A glutamate partway along a helix of the target, a DUF3055 domain-containing protein from Exiguobacterium, meets three consecutive CDR3 residues of the starting binder, a 121-residue nanobody. Around it lies a mostly helical, acidic surface interspersed with nonpolar side chains. All structures and binding outcomes here are computed, and none is measured.

Target sequence: MAFDEELLYTVSETSRVRFTGIETEAARYDFGFVYTQQFMGKVLVVCMQTGQSALLDMHALEEPRQLYPMLGINLNDTEHVAEFLRLCLVEKTQASEEIDT

Starting nanobody: AVQLQASGGGFVQPGGSLRLSCAASGFKFSAYAMGWFRQAPGKEREFVSSITGSGSRTNYADSVKGRFTISRDNSKNTVYLQMNSLRAEDTATYYCAKLYSVLAPGYVDYWGQGTQVTVSS

Here is the predicted structure of the unmutated complex.
């Protein structure tokens, strides 16, 4: 791919990034969260173990089994990880509202 | 719009039983944890019980463990609190709540209207 001289577009931002993880009986999951302005309030979530990423909001987490295709989360862990991801998403919302800009 | 309608409160003698119900609408009920909280006059609202969206896990405050049982029926969009062996100190307004996560019950998304439970002779 030779796009080093030509860009389709460019957008830059400064964004908060959070790294945290959870360990279940079956596996360890380390996540990166990018709290971007670019995707309609969704958060870009990356699973370090699987290398998979997804744009998530609370609605996306209503079907925990979808975390398997989206992030590679073991099916036995999907409900537990969904509860953890919901916590991380709601904490971002509360923290953002404390910043007066 | 989210709605949570609690019912089943009333007057009961010590040692008696009541069953609270909370009918939910306006969201995908089966996807979210639900909780029960209570508030006695002059006291802070306190956690009573919670249940995961699937019903797979439940939690209870120590003061009610063994006496109260939370359950849900996802086909009826309803969460229940069965209260047995009631004591005077259980007198309070009981609230159901939609939670963001059972891992942090202090993060309540939506509070329902309360239903009064009074335990007295």
């Amino acid at each position: 791919m030779a796009f080093d001289e030509e860009l389709l577009y460019t957008v830059s931002e400064t964004s908060r990034v959070r790294f945290t993880g959870i360990e279940t009986e079956a596996a360890r999951y380390d996540f990166g969260f990018v709290y971007t302005q670019q995707f309609m309030g969704k958060v870009l979530v990356v699973c370090m173990q699987t290398g998979q990423s997804a744009l998530l909001d609370m609605h996306a987490l209503e079907e925990p089994r979808q975390l398997y295709p989206m992030l590679g989360i073991n099916l036995n862990d999907t409900e537990h990880v969904a509860e953890f991801l919901r916590l991380c998403l709601v904490e971002k919302t509360q923290a953002s509202e404390e910043i007066d800009t | 719009a989210v709605q949570l309608q609690a019912s089943g409160g009333g007057f009961v003698q010590p040692g008696g039983s009541l069953r609270l119900s909370c009918a939910a609408s306006g969201f995908k009920f089966s996807a979210y944890a639900m909780g029960w909280f209570r508030q006695a006059p002059g006291k802070e609202r306190e956690f009573v019980s919670s249940i995961t969206g699937s019903g797979s896990r439940t939690n209870y405050a120590d003061s009610v463990k063994g006496r109260f049982t939370i359950s849900r029926d996802n086909s009826k969009n309803t969460v229940y609190l069965q209260m047995n062996s009631l004591r005077a100190e259980d007198t309070a307004t009981y609230y159901c709540a939609k939670l963001y996560s059972v891992l942090a019950p202090g993060y309540v998304d939506y509070w329902g209207q309360g239903t009064q439970v009074t335990v007295s002779s």

Numbering runs sequentially along each chain and follows no antibody scheme.

## Mutant 1: T52I

Taken on its own, T52I is predicted to favor binding. In CDR2, Thr52 only grazes target Glu79, whereas isoleucine packs against both Glu79 and Glu83. Glutamates have nonpolar stems beneath their charged tips, which the larger side chain plausibly covers. This mutant becomes the running best.

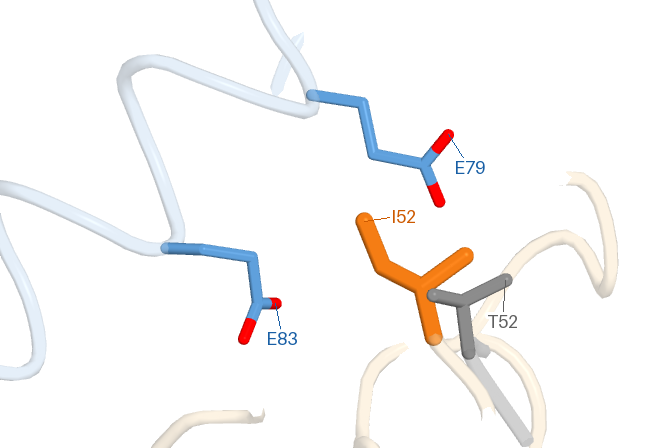
T52I beside target Glu79 and Glu83, with the old side chain gray, the new one orange and target residues blue. Throughout, dashed lines are the polar contacts of just the one model drawn; only those that persist from model to model count as bonds in the text.

## Mutant 2: A104S and G106S

The A104S/G106S mutant's predicted affinity is higher than that of the running best. In CDR3, position 104 still just brushes target Leu87 and position 106 still lacks a stable contact, although binder Tyr32 gains packing against target Arg86. The effect may be indirect, and neither serine can be credited alone. Both are carried forward.

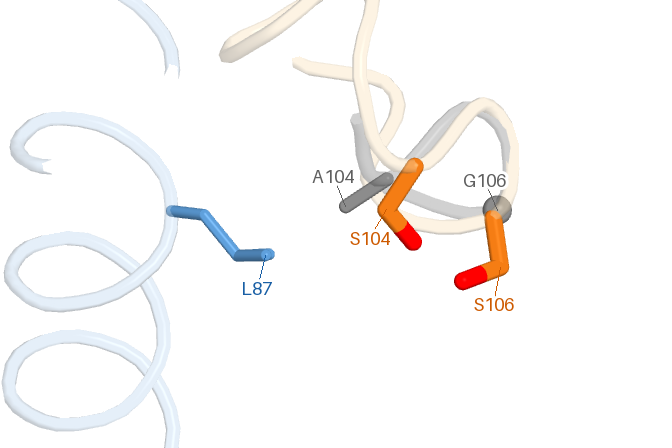
A104S and G106S, with target Leu87.

## Mutant 3: S101Y and L103Y

With S101Y and L103Y, the binder is expected to be far looser than the running best. Binder Ser101 hydrogen-bonds to target Glu83 and rests against Leu87, while binder Leu103 lies against target Glu83 and Phe84. The mutant cannot be placed reliably, perhaps because the rings crowd the helix, and is dropped.

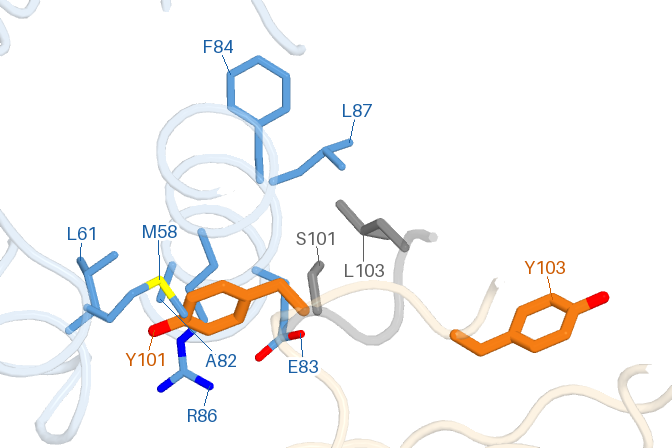
S101Y and L103Y laid onto the earlier pose, with target residues including Glu83, Phe84, Arg86 and Leu87.

## Mutant 4: V102F

V102F probably leaves the binder holding the target more tightly, by prediction. Like valine, phenylalanine at this CDR3 position packs against target Glu83 and hydrogen-bonds to it through the binder's backbone. Binder Ser101 also gains packing against target Arg86, so the ring may help seat the loop. V102F joins the running best.

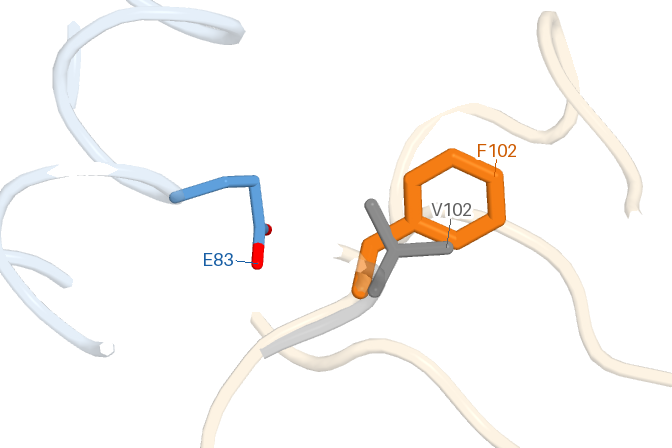
V102F, with target Glu83.

## Mutant 5: I52R and S101W

Consider I52R with S101W, a pair that greatly worsens modelled binding. Binder Ile52 covers target Glu79 and Glu83, and binder Ser101 fits against target Arg86 and Leu87. No dependable pose emerges for the mutant, which is discarded. Tryptophan may be too bulky here, but its effect cannot be separated from the arginine's.

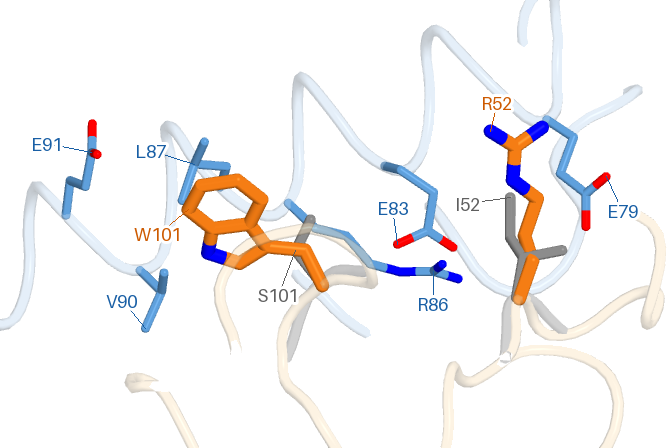
S101W and I52R laid onto the earlier pose, with target residues including Glu79, Glu83, Arg86 and Leu87.

## Mutant 6: A31R

By itself, A31R appears to disfavor binding in the model. In CDR1, arginine keeps alanine's packing against target Glu62 and its backbone hydrogen bond to target Arg86. It adds a hydrogen bond to the Glu62 backbone and a salt bridge with target Glu63. These contacts do not explain the decline, and Ala31 stays.

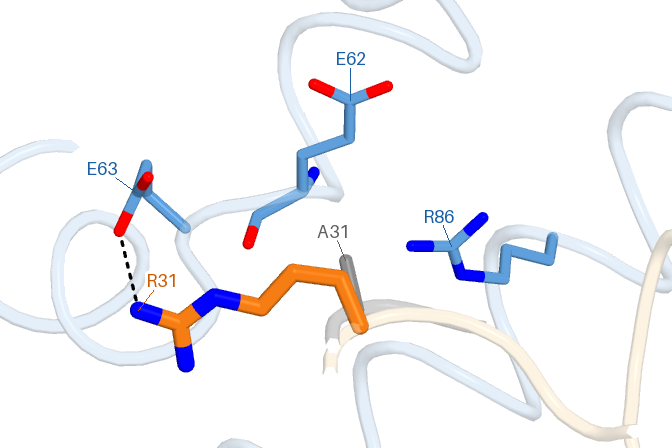
A31R, with target Glu62, Glu63 and Arg86.

## Mutant 7: F102K and Y107T

The F102K/Y107T mutant's computed affinity is far lower than that of the running best. Binder Phe102 sits against target Glu83, and binder Tyr107 spans target Leu87, Val90, Glu91 and Gln94. Without these CDR3 rings the binder's placement is uncertain, possibly through lost packing surface at either position. Neither substitution is kept.

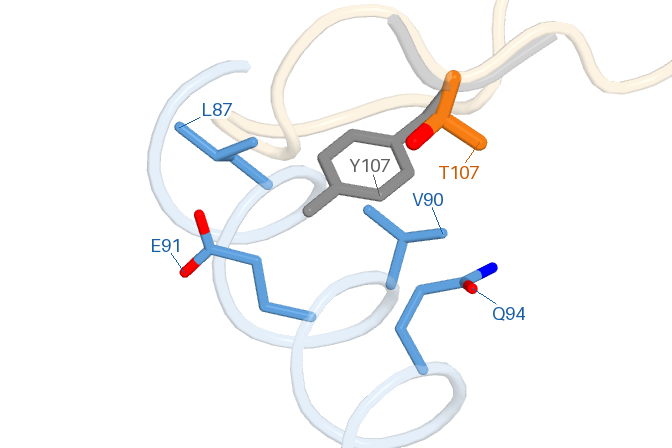
Y107T laid onto the earlier pose, with target Leu87, Val90, Glu91 and Gln94.

## Mutant 8: I52T

With the reversion I52T, the binder is predicted to be looser than the running best. Packing against target Glu79 and Glu83 shrinks to a glancing contact with Glu79. New hydrogen bonds from binder Ser56 and Arg57 to target Glu79 and His80, respectively, apparently fail to compensate. This supports the value of nonpolar packing by Ile52, which is retained.

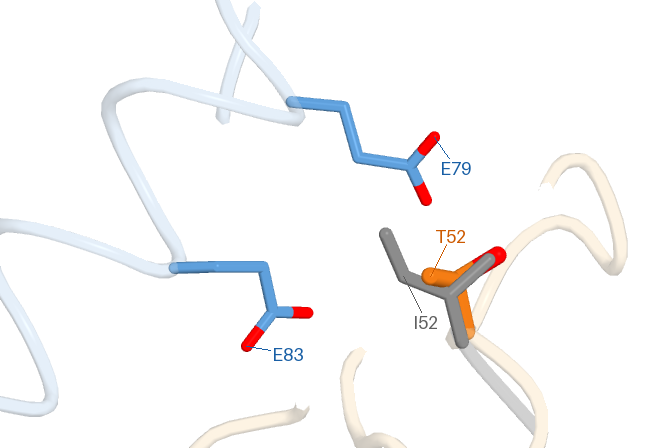
I52T, with target Glu79 and Glu83.

## Mutant 9: Y100N

Y100N is expected to leave the binder holding the target much less tightly. In CDR3, Tyr100 lies against target Met58 and Val90, whereas asparagine makes no lasting contact. A short polar amide seems a poor replacement for a ring on this nonpolar patch, and the tyrosine stays.

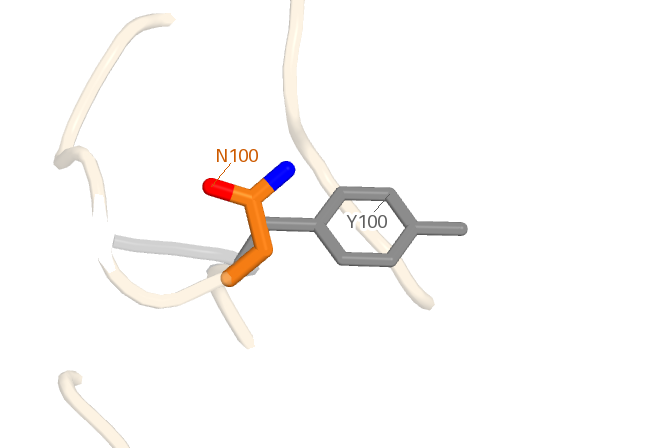
Y100N, with the old binder laid onto the new pose and no target residue close enough to draw.

## Mutant 10: S56Y

Consider S56Y, which leaves predicted binding about the same. In CDR2, Ser56 only skims target Glu79, and tyrosine finds no steady partner. The position appears peripheral, so the extra bulk has little to act on. The running best is unchanged.

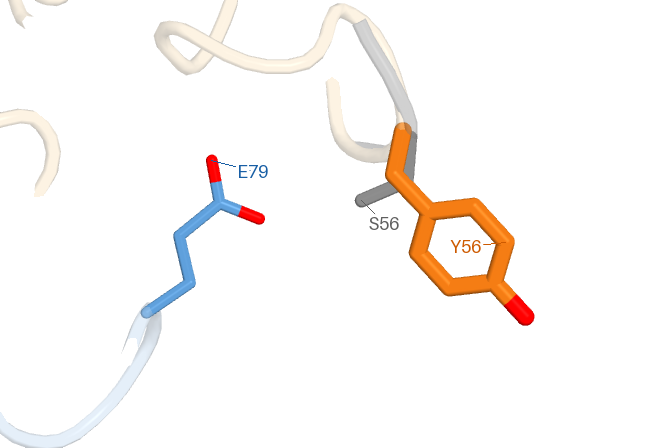
S56Y, with target Glu79.

## Mutant 11: S101I and Y107L

Taken together, S101I and Y107L strongly disfavor computed binding. Isoleucine lacks the hydroxyl with which binder Ser101 bonds to the backbone of target Glu83. Leucine offers less reach than binder Tyr107 along the target's helix from Leu87 to Gln94. Either change could explain why the mutant has no trustworthy pose, and both are set aside.

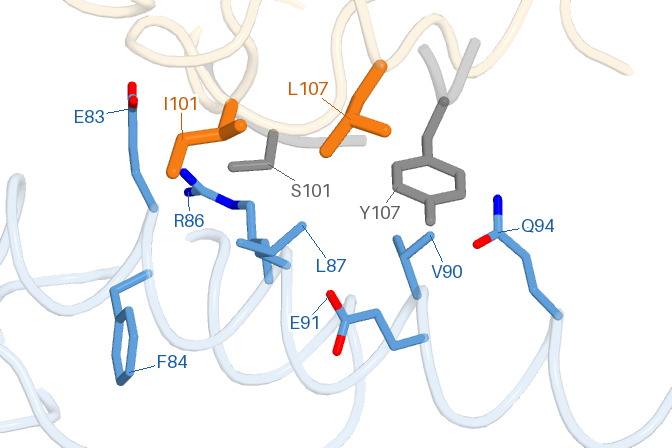
S101I and Y107L, with target residues including Glu83, Leu87, Val90 and Gln94.

## Mutant 12: S54H

The S54H mutant's modelled affinity is lower than that of the running best. In CDR2, Ser54 hydrogen-bonds to target Glu79 through both its backbone and its side chain. Histidine keeps a side-chain bond and adds packing but loses the backbone bond, suggesting that a small residue lets the loop approach more closely. Ser54 remains.

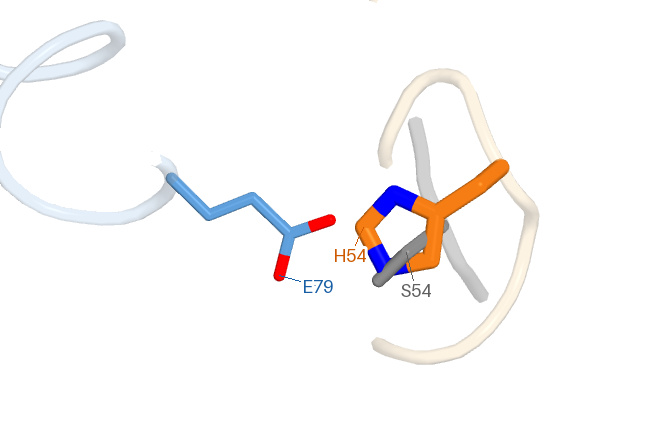
S54H, with target Glu79.

## Mutant 13: Y32S

With Y32S, the binder is computed to be looser than the running best. In CDR1, Tyr32 hydrogen-bonds to target Glu62 and packs against both Glu62 and Arg86. Serine also has a hydroxyl but makes no persistent contact, presumably because it is too short. It is not adopted.

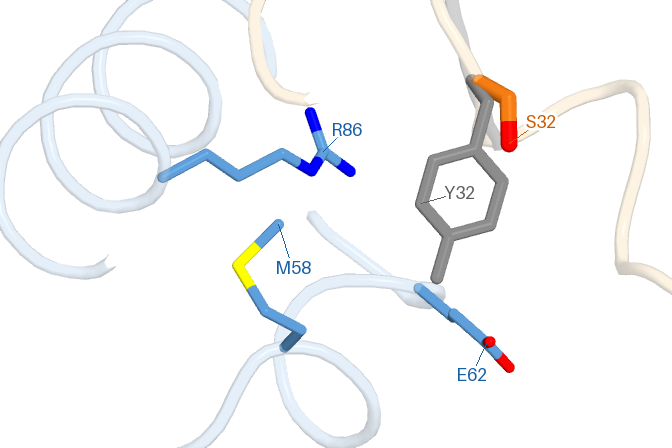
Y32S, with target Met58, Glu62 and Arg86.

## Mutant 14: S101D

S101D leaves the binder far more weakly bound in the prediction. Binder Ser101 donates a hydrogen bond to the backbone of target Glu83 while nestling against Arg86 and Leu87, and the mutant has no convincing placement. Charged aspartate cannot donate that bond and may be repelled by the acidic surface. This single substitution shows that position 101 is sensitive in its own right, and serine is kept.

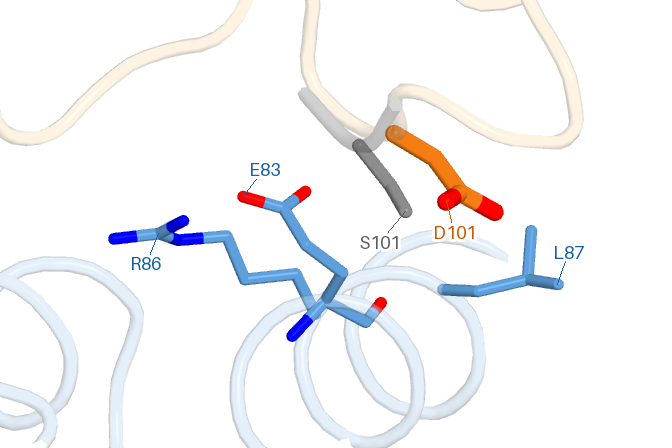
S101D laid onto the earlier pose, with target Glu83, Arg86 and Leu87.

## Mutant 15: G53K and L103R

Consider G53K with L103R, which sharply worsens predicted binding. Gly53 in CDR2 scarcely meets target Glu79, while binder Leu103 covers target Glu83 and Phe84. The mutant cannot be positioned with confidence, although its added charges complement the site's. Lysine may crowd the loop, or arginine may suit Phe84 poorly. Neither is carried forward.

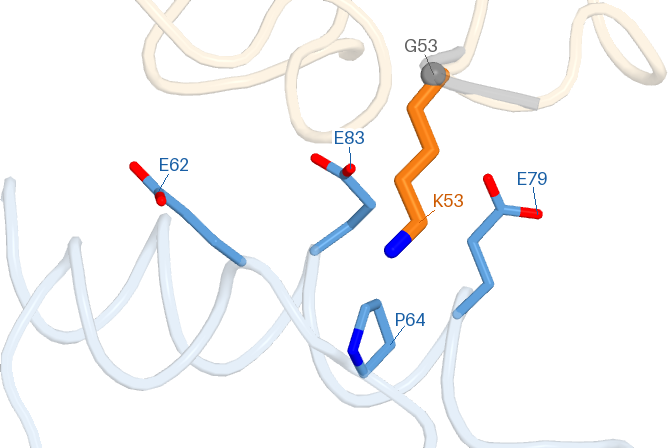
G53K laid onto the earlier pose, with target Glu62, Pro64, Glu79 and Glu83.

## Mutant 16: L103M

Taken on its own, L103M appears neutral for modelled binding. Methionine preserves this CDR3 position's packing against target Glu83 and Phe84 and also reaches His80. A flexible nonpolar side chain of similar size seems to serve equally well. The running best keeps leucine.

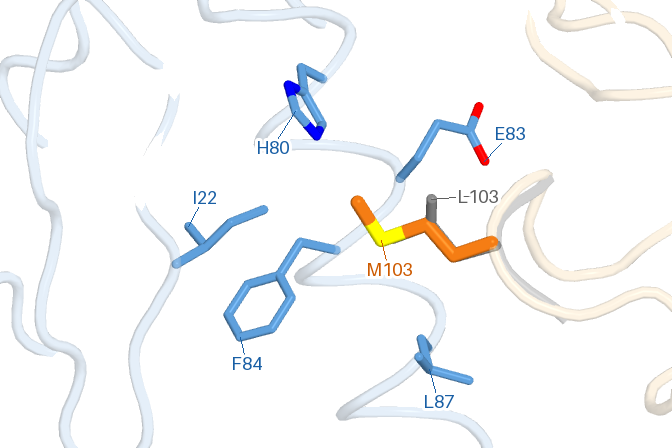
L103M, with target Ile22, His80, Glu83, Phe84 and Leu87.

## Mutant 17: Y32N

The Y32N mutant's expected affinity is lower than that of the running best. Asparagine in CDR1 hydrogen-bonds to target Arg86 but gives up tyrosine's bond to target Glu62 and its packing against both residues. As with serine, a small polar group apparently cannot replace the ring, so Tyr32 stays.

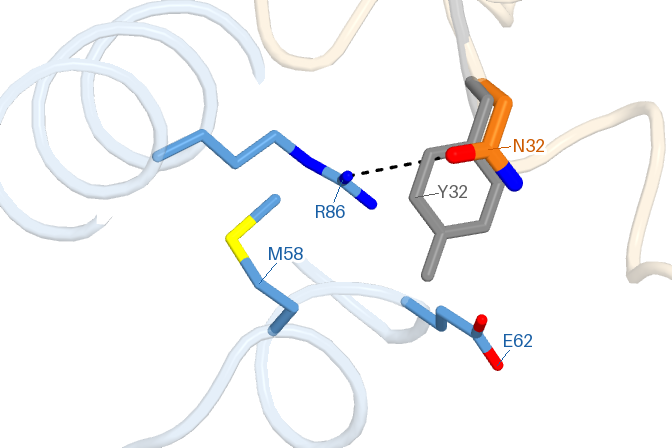
Y32N, with target Met58, Glu62 and Arg86.

## The final design and the target's preferences

The best design overall carries T52I, V102F, A104S and G106S. It is predicted to bind far better than the starting nanobody, and its interface is modelled with moderate confidence.

Final sequence: AVQLQASGGGFVQPGGSLRLSCAASGFKFSAYAMGWFRQAPGKEREFVSSIIGSGSRTNYADSVKGRFTISRDNSKNTVYLQMNSLRAEDTATYYCAKLYSFLSPSYVDYWGQGTQVTVSS

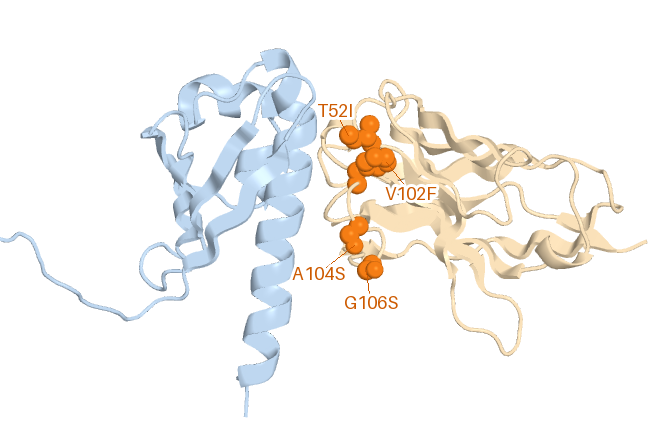
The final complex, with the target pale blue, the binder pale orange and side chains that differ from the start as orange spheres.

The predictions favor a binder that packs closely along the target's helix from Glu79 to Gln94. In CDR3, they favor tyrosine at 100 against target Met58 and Val90, a small neutral hydrogen-bond donor at 101, phenylalanine at 102 over target Glu83, and leucine or methionine at 103 against target Phe84. Binder Tyr107 and the serines at 104 and 106 belong to the favored design, but are tested only in paired substitutions.

In CDR2, the predictions prefer nonpolar Ile52 and small, hydrogen-bonding Ser54 around target Glu79, while binder position 56 tolerates tyrosine. In CDR1, they prefer compact Ala31 and aromatic Tyr32 beside target Glu62 and Arg86. Binder Lys28 forms a salt bridge with target Glu63 but is never varied.

The predictions argue against shrinking binder Tyr32 or Tyr100 to small polar residues, and against an acidic or, less certainly, a bulky residue at 101. Acidic as the site is, every mutant that introduces lysine or arginine fares worse, although only A31R does so alone. Fitted packing and well-placed hydrogen bonds appear to count for more than added positive charge.